The target, a core-binding (CB) domain-containing protein from Pseudonocardia: MNITGTTLGPFVAWLVTRERDEQTRRRHRMVVEHYLVWCRTERVPRHERRARYLAVPPGGITGDHAAEALERFDEFRRIQALTEVADR

The starting binder, a nanobody: EVQLQASGGGLVQAGGSLRLSCAASRSIFSDNAMGWYRQAPGKQRELVASIGSYGLTYYPDSVKGRFAISRDNAENTVYLQMNSLKPEDTAVYYCNTVGIDEPDFWGQGTQVTVSS

Computed backbone of the complex, before any changes:
């Protein structure tokens, strides 16, 4: 059973190498979890999702904190995309 | 080994309630958002509830106020309380993680049938 490509485990592990502050890592993880759920349930075109999500972030998270988390996630996704192409 | 197997489904009259449960290994459950999905015949699987690793919940409008997700980290189990059930809720219900992509592995799920 392989669910590695569908979970946040790799992102969380990668984030440890980029962000030393545990509370910041937790905040990034919370935002990305919520963002992925939001993406899974909303019918927003893929290229509009980031901007639309940042307009209405979840309560208790500032727009700046949400933007920071998604920037880290985008960085991780670029690395993941390069790995996926190389494995083809 | 049985992982991500939902249970608790059945036949219920409209307006009724059901409680689903799903146990997973610690490695799947720990540090992952968990979700309940459903799939009716001829339809795509859709997320109907999620709960983050820190407890943040989310529901689409179609079930908001009627469904409640919870998790028990000590038992590595996620639950879905379904109230005020409608015939439109008839589907096979699955539990899985909520991550970057759609999960590659799905259990058998549990059938929920709501009669009028």

The site comprised the target's N-terminal stretch, M1 to T7, and a helical face from R26 to E42, where nonpolar M30, V37 and W38 lay among charged R29, E33 and R40. Numbering is sequential along each chain and follows no antibody scheme. All structures and outcomes were computed rather than measured, each effect reflecting a model's assessment of a predicted interface. Each design was made from the best one so far, called the parent.

Design 1 made two CDR3 edits, D101→F and E102→G. D101 had rested against target T6, while E102 grazed target T6 and R40. The pair came out behind in the prediction. No reliable pose emerged, so contacts could not explain the loss.

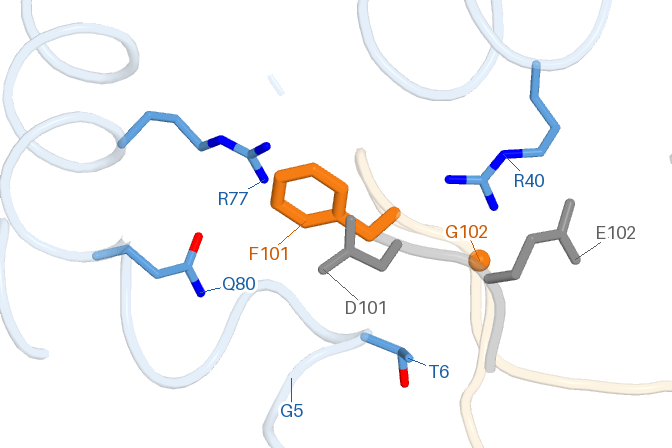
D101→F and E102→G laid onto the parent's pose, with old side chains gray, new ones orange, and target residues including T6 and R40 blue. Each close-up shows one of several predicted models, with close polar atoms joined by dashes; the text goes by what most predictions agree on, which may be fewer bonds.

Design 2 combined D101→F with D31→N in CDR1, where the aspartate had formed a salt bridge with target R29. It underperformed in silico and could not be placed with confidence. Losing the charge pair may have contributed, but neither edit was tested alone.

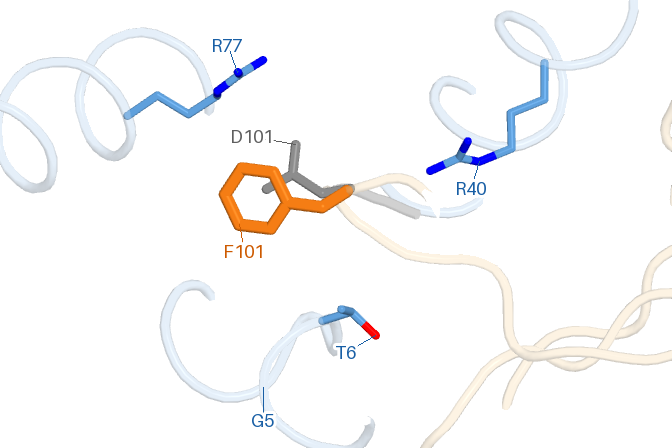
D101→F near target T6, R40 and R77.

Design 3 paired D101→F with S53→F in CDR2. The serine had hydrogen-bonded to target E33 through both side chain and backbone. The combination was predicted to be neutral and was not kept. F53 retained the backbone bond and lay against target R29, while the backbone of F101 bonded to target R40. The new packing perhaps offset the lost hydroxyl.

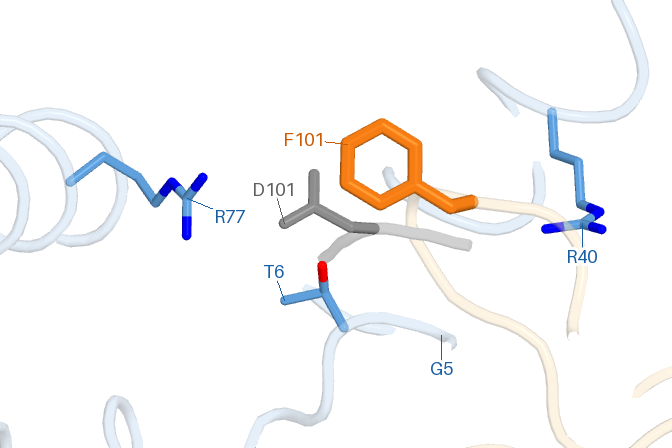
D101→F with target G5, T6, R40 and R77.

Design 4 introduced Y54→V in CDR2 and G99→N in CDR3. The tyrosine had covered target R26, R29 and M30, and the glycine backbone had bonded to target R40. Predicted affinity was lower, with no dependable pose. Valine may have been too short, or asparagine may have crowded the loop.

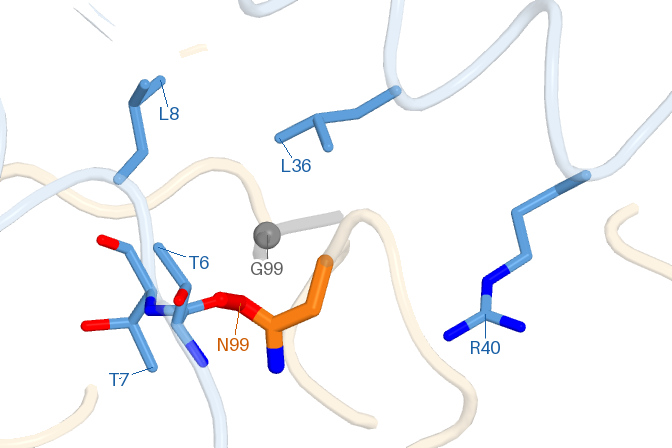
G99→N among target T6, L8, L36 and R40.

Design 5 carried D31→N and S53→H, altering the binder's partners for target R29 and E33. It came out level with the parent, which stayed in place. N31 only brushed target R29, but H53 leaned on that arginine and kept the backbone bond to target E33. The salt bridge thus seemed dispensable, at least with a ring at binder position 53.

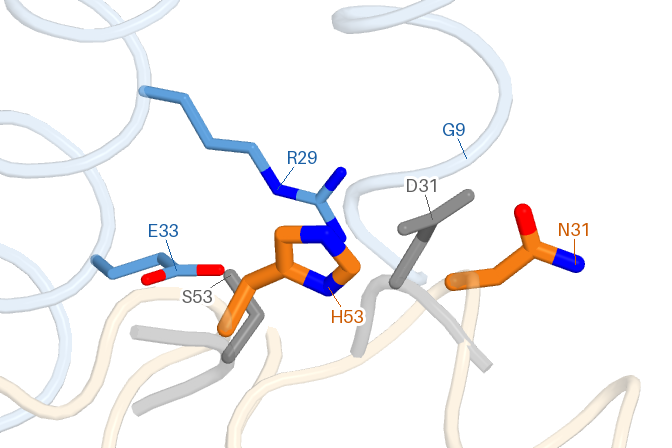
S53→H and D31→N near target G9, R29 and E33.

Design 6 made D31→E, lengthening the partner of target R29, and S50→D, at a CDR2 serine that had touched target V37. The edits were predicted to be deleterious, and the pose was uncertain. A carboxylate beside valine was a plausible cause, since burying an unpaired charge is costly.

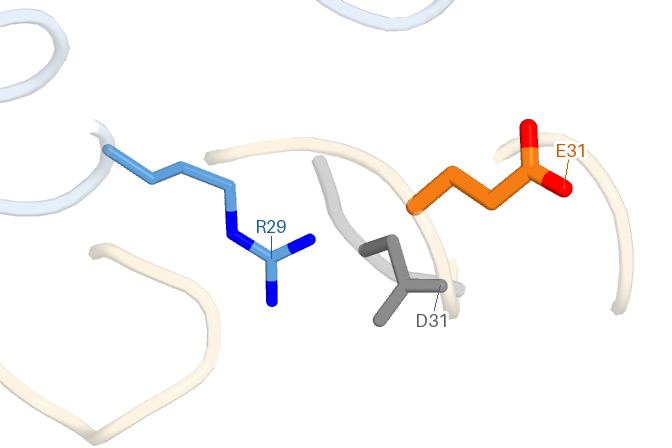
D31→E laid onto the parent's pose beside target R29.

Design 7 tried D31→Y at the same salt bridge, with D104→H at a CDR3 residue that had skimmed target N2 and T6. It fell behind the parent in the prediction. Two negative charges were gone, but without a trustworthy pose the cause remained open.

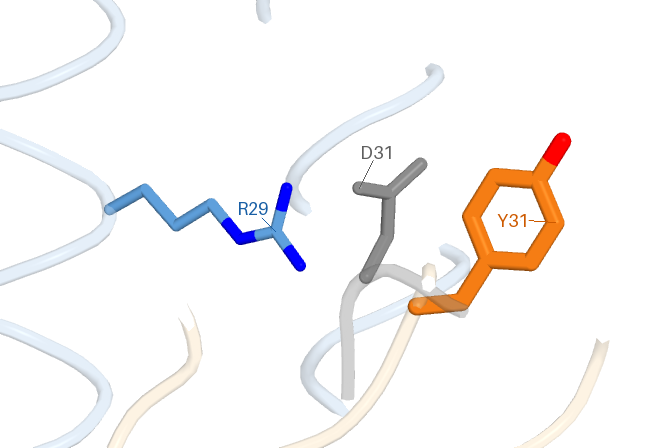
D31→Y beside target R29.

Design 8 made G52→T in CDR2 and T97→Q in CDR3. Both old residues had been marginal, G52 near target E33 and T97 near target T6 and T7. It outperformed the parent in silico by a wide margin, and both edits were carried forward. T52 packed against target E33 and V37, whereas Q97 hardly reached target I3 and T7. Binder S50 replaced binder Y58 in hydrogen-bonding to target T41, and framework E46 gained a salt bridge to target R43. Binder Y54 left target R26 and R29 and bonded to the backbone of target M30. Threonine probably filled a gap that glycine had left against the helix, although its effect was not isolated.

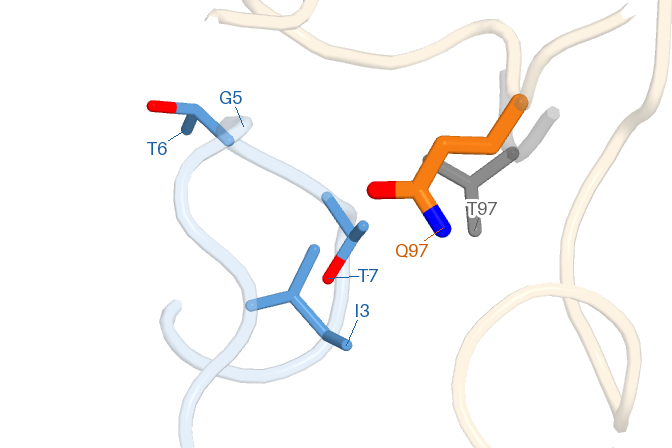
T97→Q near target I3, T6 and T7.

Design 9 replaced that threonine over target E33 and V37 through T52→E, and added E102→M at the fringe of target R40. Predicted affinity was far lower, and no convincing pose was found. A glutamate facing target E33 would likely have been repelled.

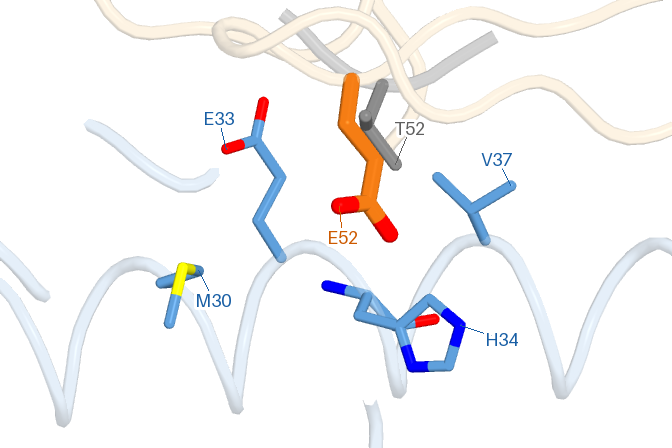
T52→E facing target M30, E33, H34 and V37.

Design 10 made I100→E and D104→A in CDR3. I100 had nestled against target L8, F73 and R77 and shared a backbone hydrogen bond with target T6, while D104 had touched target T4. The design underperformed in silico. E100 met target L36 and formed a salt bridge with target R77, and A104 made no lasting contact. The charge pair apparently did not repay the lost packing and backbone bond.

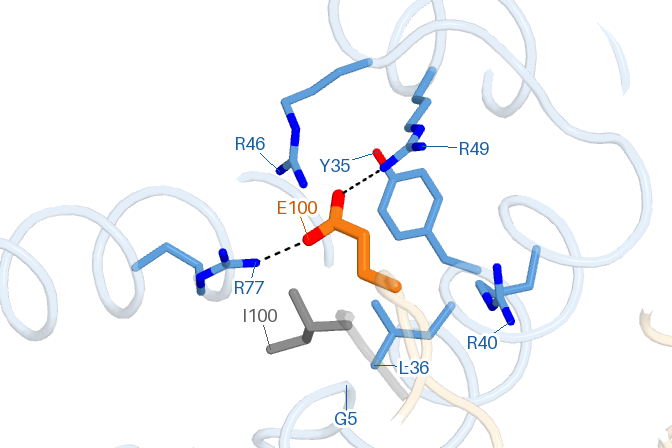
I100→E near target L36, R40 and R77, with the parent laid onto the new pose.

Design 11 combined S53→R, at the serine bonded to target E33, with F105→Y, at a CDR3 residue then lacking a steady partner. It came out far behind in the prediction, with its pose unresolved. Arginine might have suited target E33, but neighbouring target R29 could have repelled it.

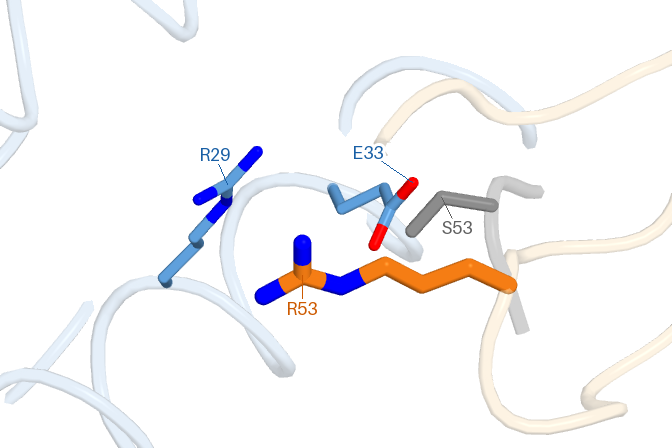
S53→R near target R29 and E33.

Design 12 made Y58→N in CDR2 and D101→N in CDR3. Y58 had spanned target H34, V37, W38 and T41, hydrogen-bonding to the histidine, and the D101 backbone had bonded to target R40. The pair was predicted to be beneficial, and this design became the parent. N58 kept the histidine bond and the packing on target W38 and T41, while N101 only grazed target R40. The binder shifted, bonding its D31 backbone to target T4 and its N32 to target N2. A smaller residue at 58 may have let CDR1 settle on the target's N-terminus, though removing the charge at 101 could also have mattered.

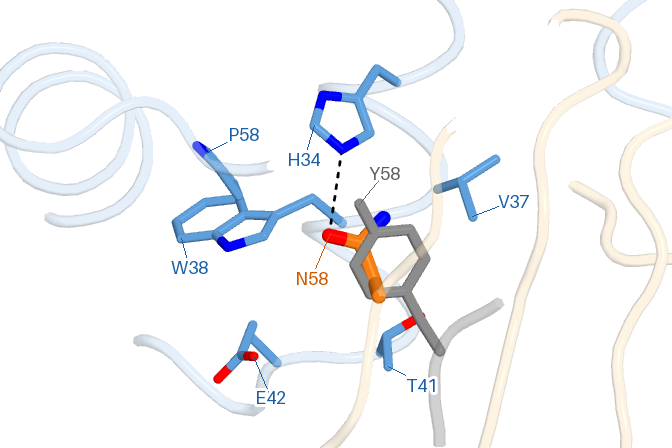
Y58→N against target H34, V37, W38 and T41.

Design 13 introduced D31→R, where the backbone had bonded to target T4, and V98→T, where the CDR3 valine had lain against target V37 and R40. Predicted affinity dropped. The backbones of R31 and T98 bonded to target R29 and R40 respectively, but binder positions 52 and 98 both lost their packing on target V37. A hydroxyl probably suited that nonpolar patch less than a methyl did.

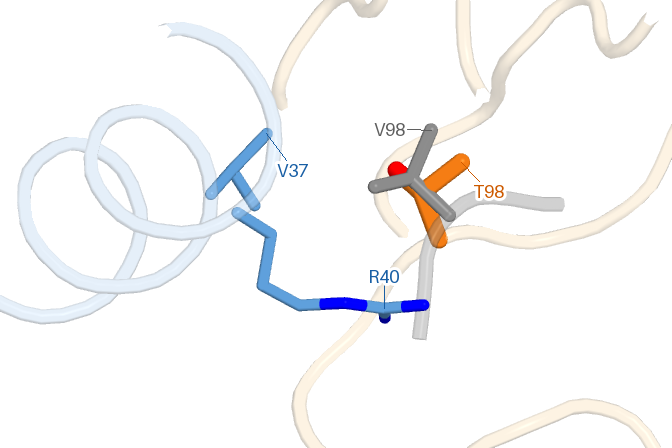
V98→T beside target V37 and R40.

Design 14 made Q97→T, a reversion at a residue that scarcely reached target N2, and V98→I over target V37 and R40. It came out ahead in the prediction and became the parent. T97 packed against target N2. I98 kept the valine's contacts and added a backbone-to-backbone hydrogen bond with target I3. The larger hydrophobe may have helped CDR3 bridge the helix and the N-terminal stretch, though the two edits could not be separated.

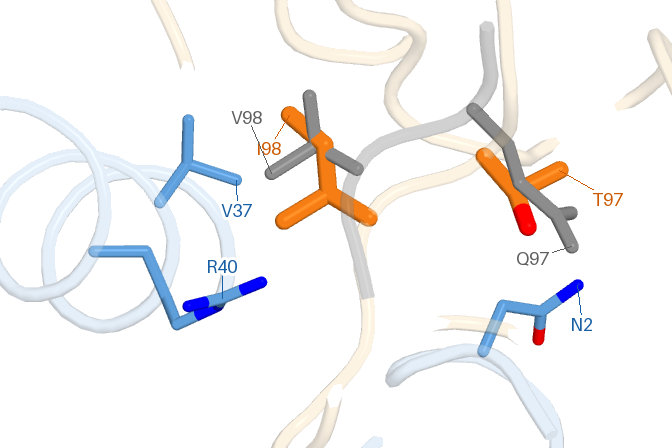
V98→I and Q97→T with target N2, V37 and R40.

Design 15 made L56→N and Y59→N in CDR2. The leucine had rested on target H34, and the tyrosine had lightly touched target T41 and E42. The design underperformed badly in silico. Neither asparagine held a contact, and the pose shifted, breaking CDR1's bonds to target N2 and T4. Leucine's nonpolar surface may have helped hold the binder's orientation.

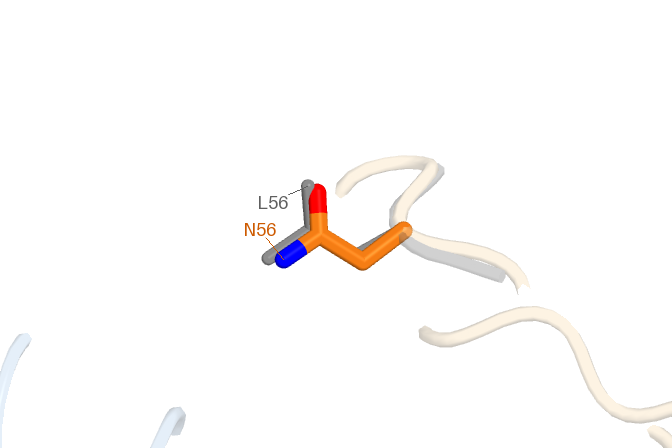
L56→N, with the parent laid onto the new pose and no target residue close enough to draw.

Design 16 tried N58→T, at the contact with target W38 and T41, and T97→L, at the contact with target N2. These edits were predicted to be deleterious. T58 merely brushed target V37, and L97 moved onto target I3. In the shifted pose, binder D31 regained its salt bridge with target R29, but CDR1 lost its bonds to target N2 and T4, seemingly a poor exchange.

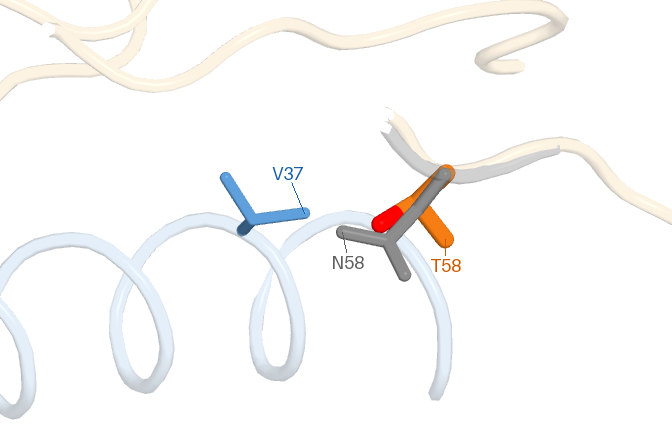
N58→T near target V37, with the parent laid onto the new pose.

Design 17 made S50→N and Y54→E. The serine had hydrogen-bonded to target T41, and the tyrosine had lain on target M30. Predicted affinity fell sharply. Both new residues kept those partners, and E54 even formed a salt bridge with target R29, so local contacts did not explain the fall. A likelier cause was the shifted pose, which cost CDR1 bonds to target N2 and T4.

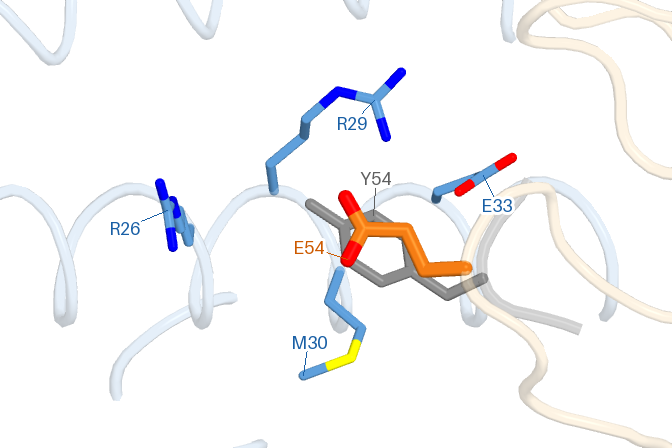
Y54→E among target R26, R29, M30 and E33.

Design 18 combined S53→N, at a serine bonded to target R29 and E33, with N101→S, at the edge of target R40. It finished far behind in the prediction. N53 kept only the backbone bond to target E33, and the S101 backbone bonded to target R40. The binder moved, and its N32 lost target N2 and T4. Serine's short hydroxyl may have fitted between the two charges better than an amide could.

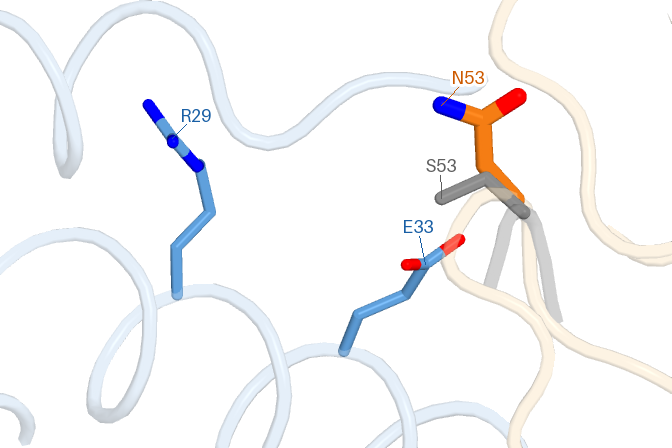
S53→N beside target R29 and E33.

The best overall was design 14, which carried G52→T, Y58→N, V98→I and D101→N. It came out far ahead of the start in the prediction, with a moderately confident interface.

Its sequence: EVQLQASGGGLVQAGGSLRLSCAASRSIFSDNAMGWYRQAPGKQRELVASITSYGLTNYPDSVKGRFAISRDNAENTVYLQMNSLKPEDTAVYYCNTIGINEPDFWGQGTQVTVSS

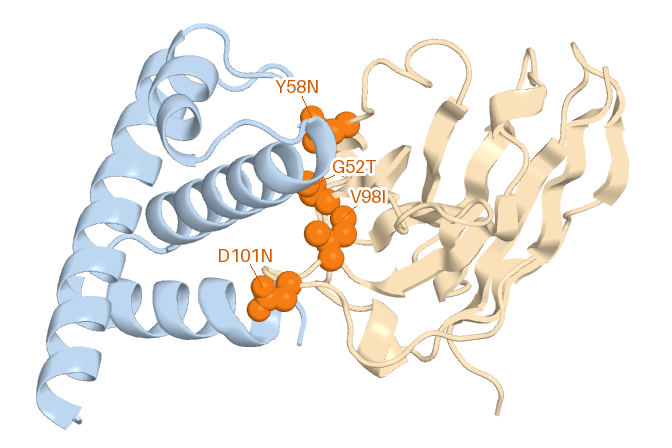
The final complex, with the target pale blue, the binder pale orange and side chains that differ from the start as orange spheres.

The predictions favored a binder that held the target's helix and N-terminal stretch together, although paired edits left each position's role an inference. In CDR2, they favored compact polar residues: S50 for target T41, T52 over target E33, H34 and V37, S53 between target R29 and E33, and N58 against target W38 and T41. Larger side chains supplied packing, with binder Y54 on target M30 and binder L56 on target H34. In CDR3, they favored hydrophobic I98 against target V37 and R40, its backbone bonded to target I3, with binder T97, G99 and I100 retained. In CDR1, N32 and the D31 backbone secured target N2 and T4.

The predictions disfavored designs that put acids at binder positions 50, 52, 54 or 100, arginine or asparagine at 53, or polar residues at 56 and 98. They also disfavored shifts that pulled CDR1 away from target N2 and T4, even when a new salt bridge came in return.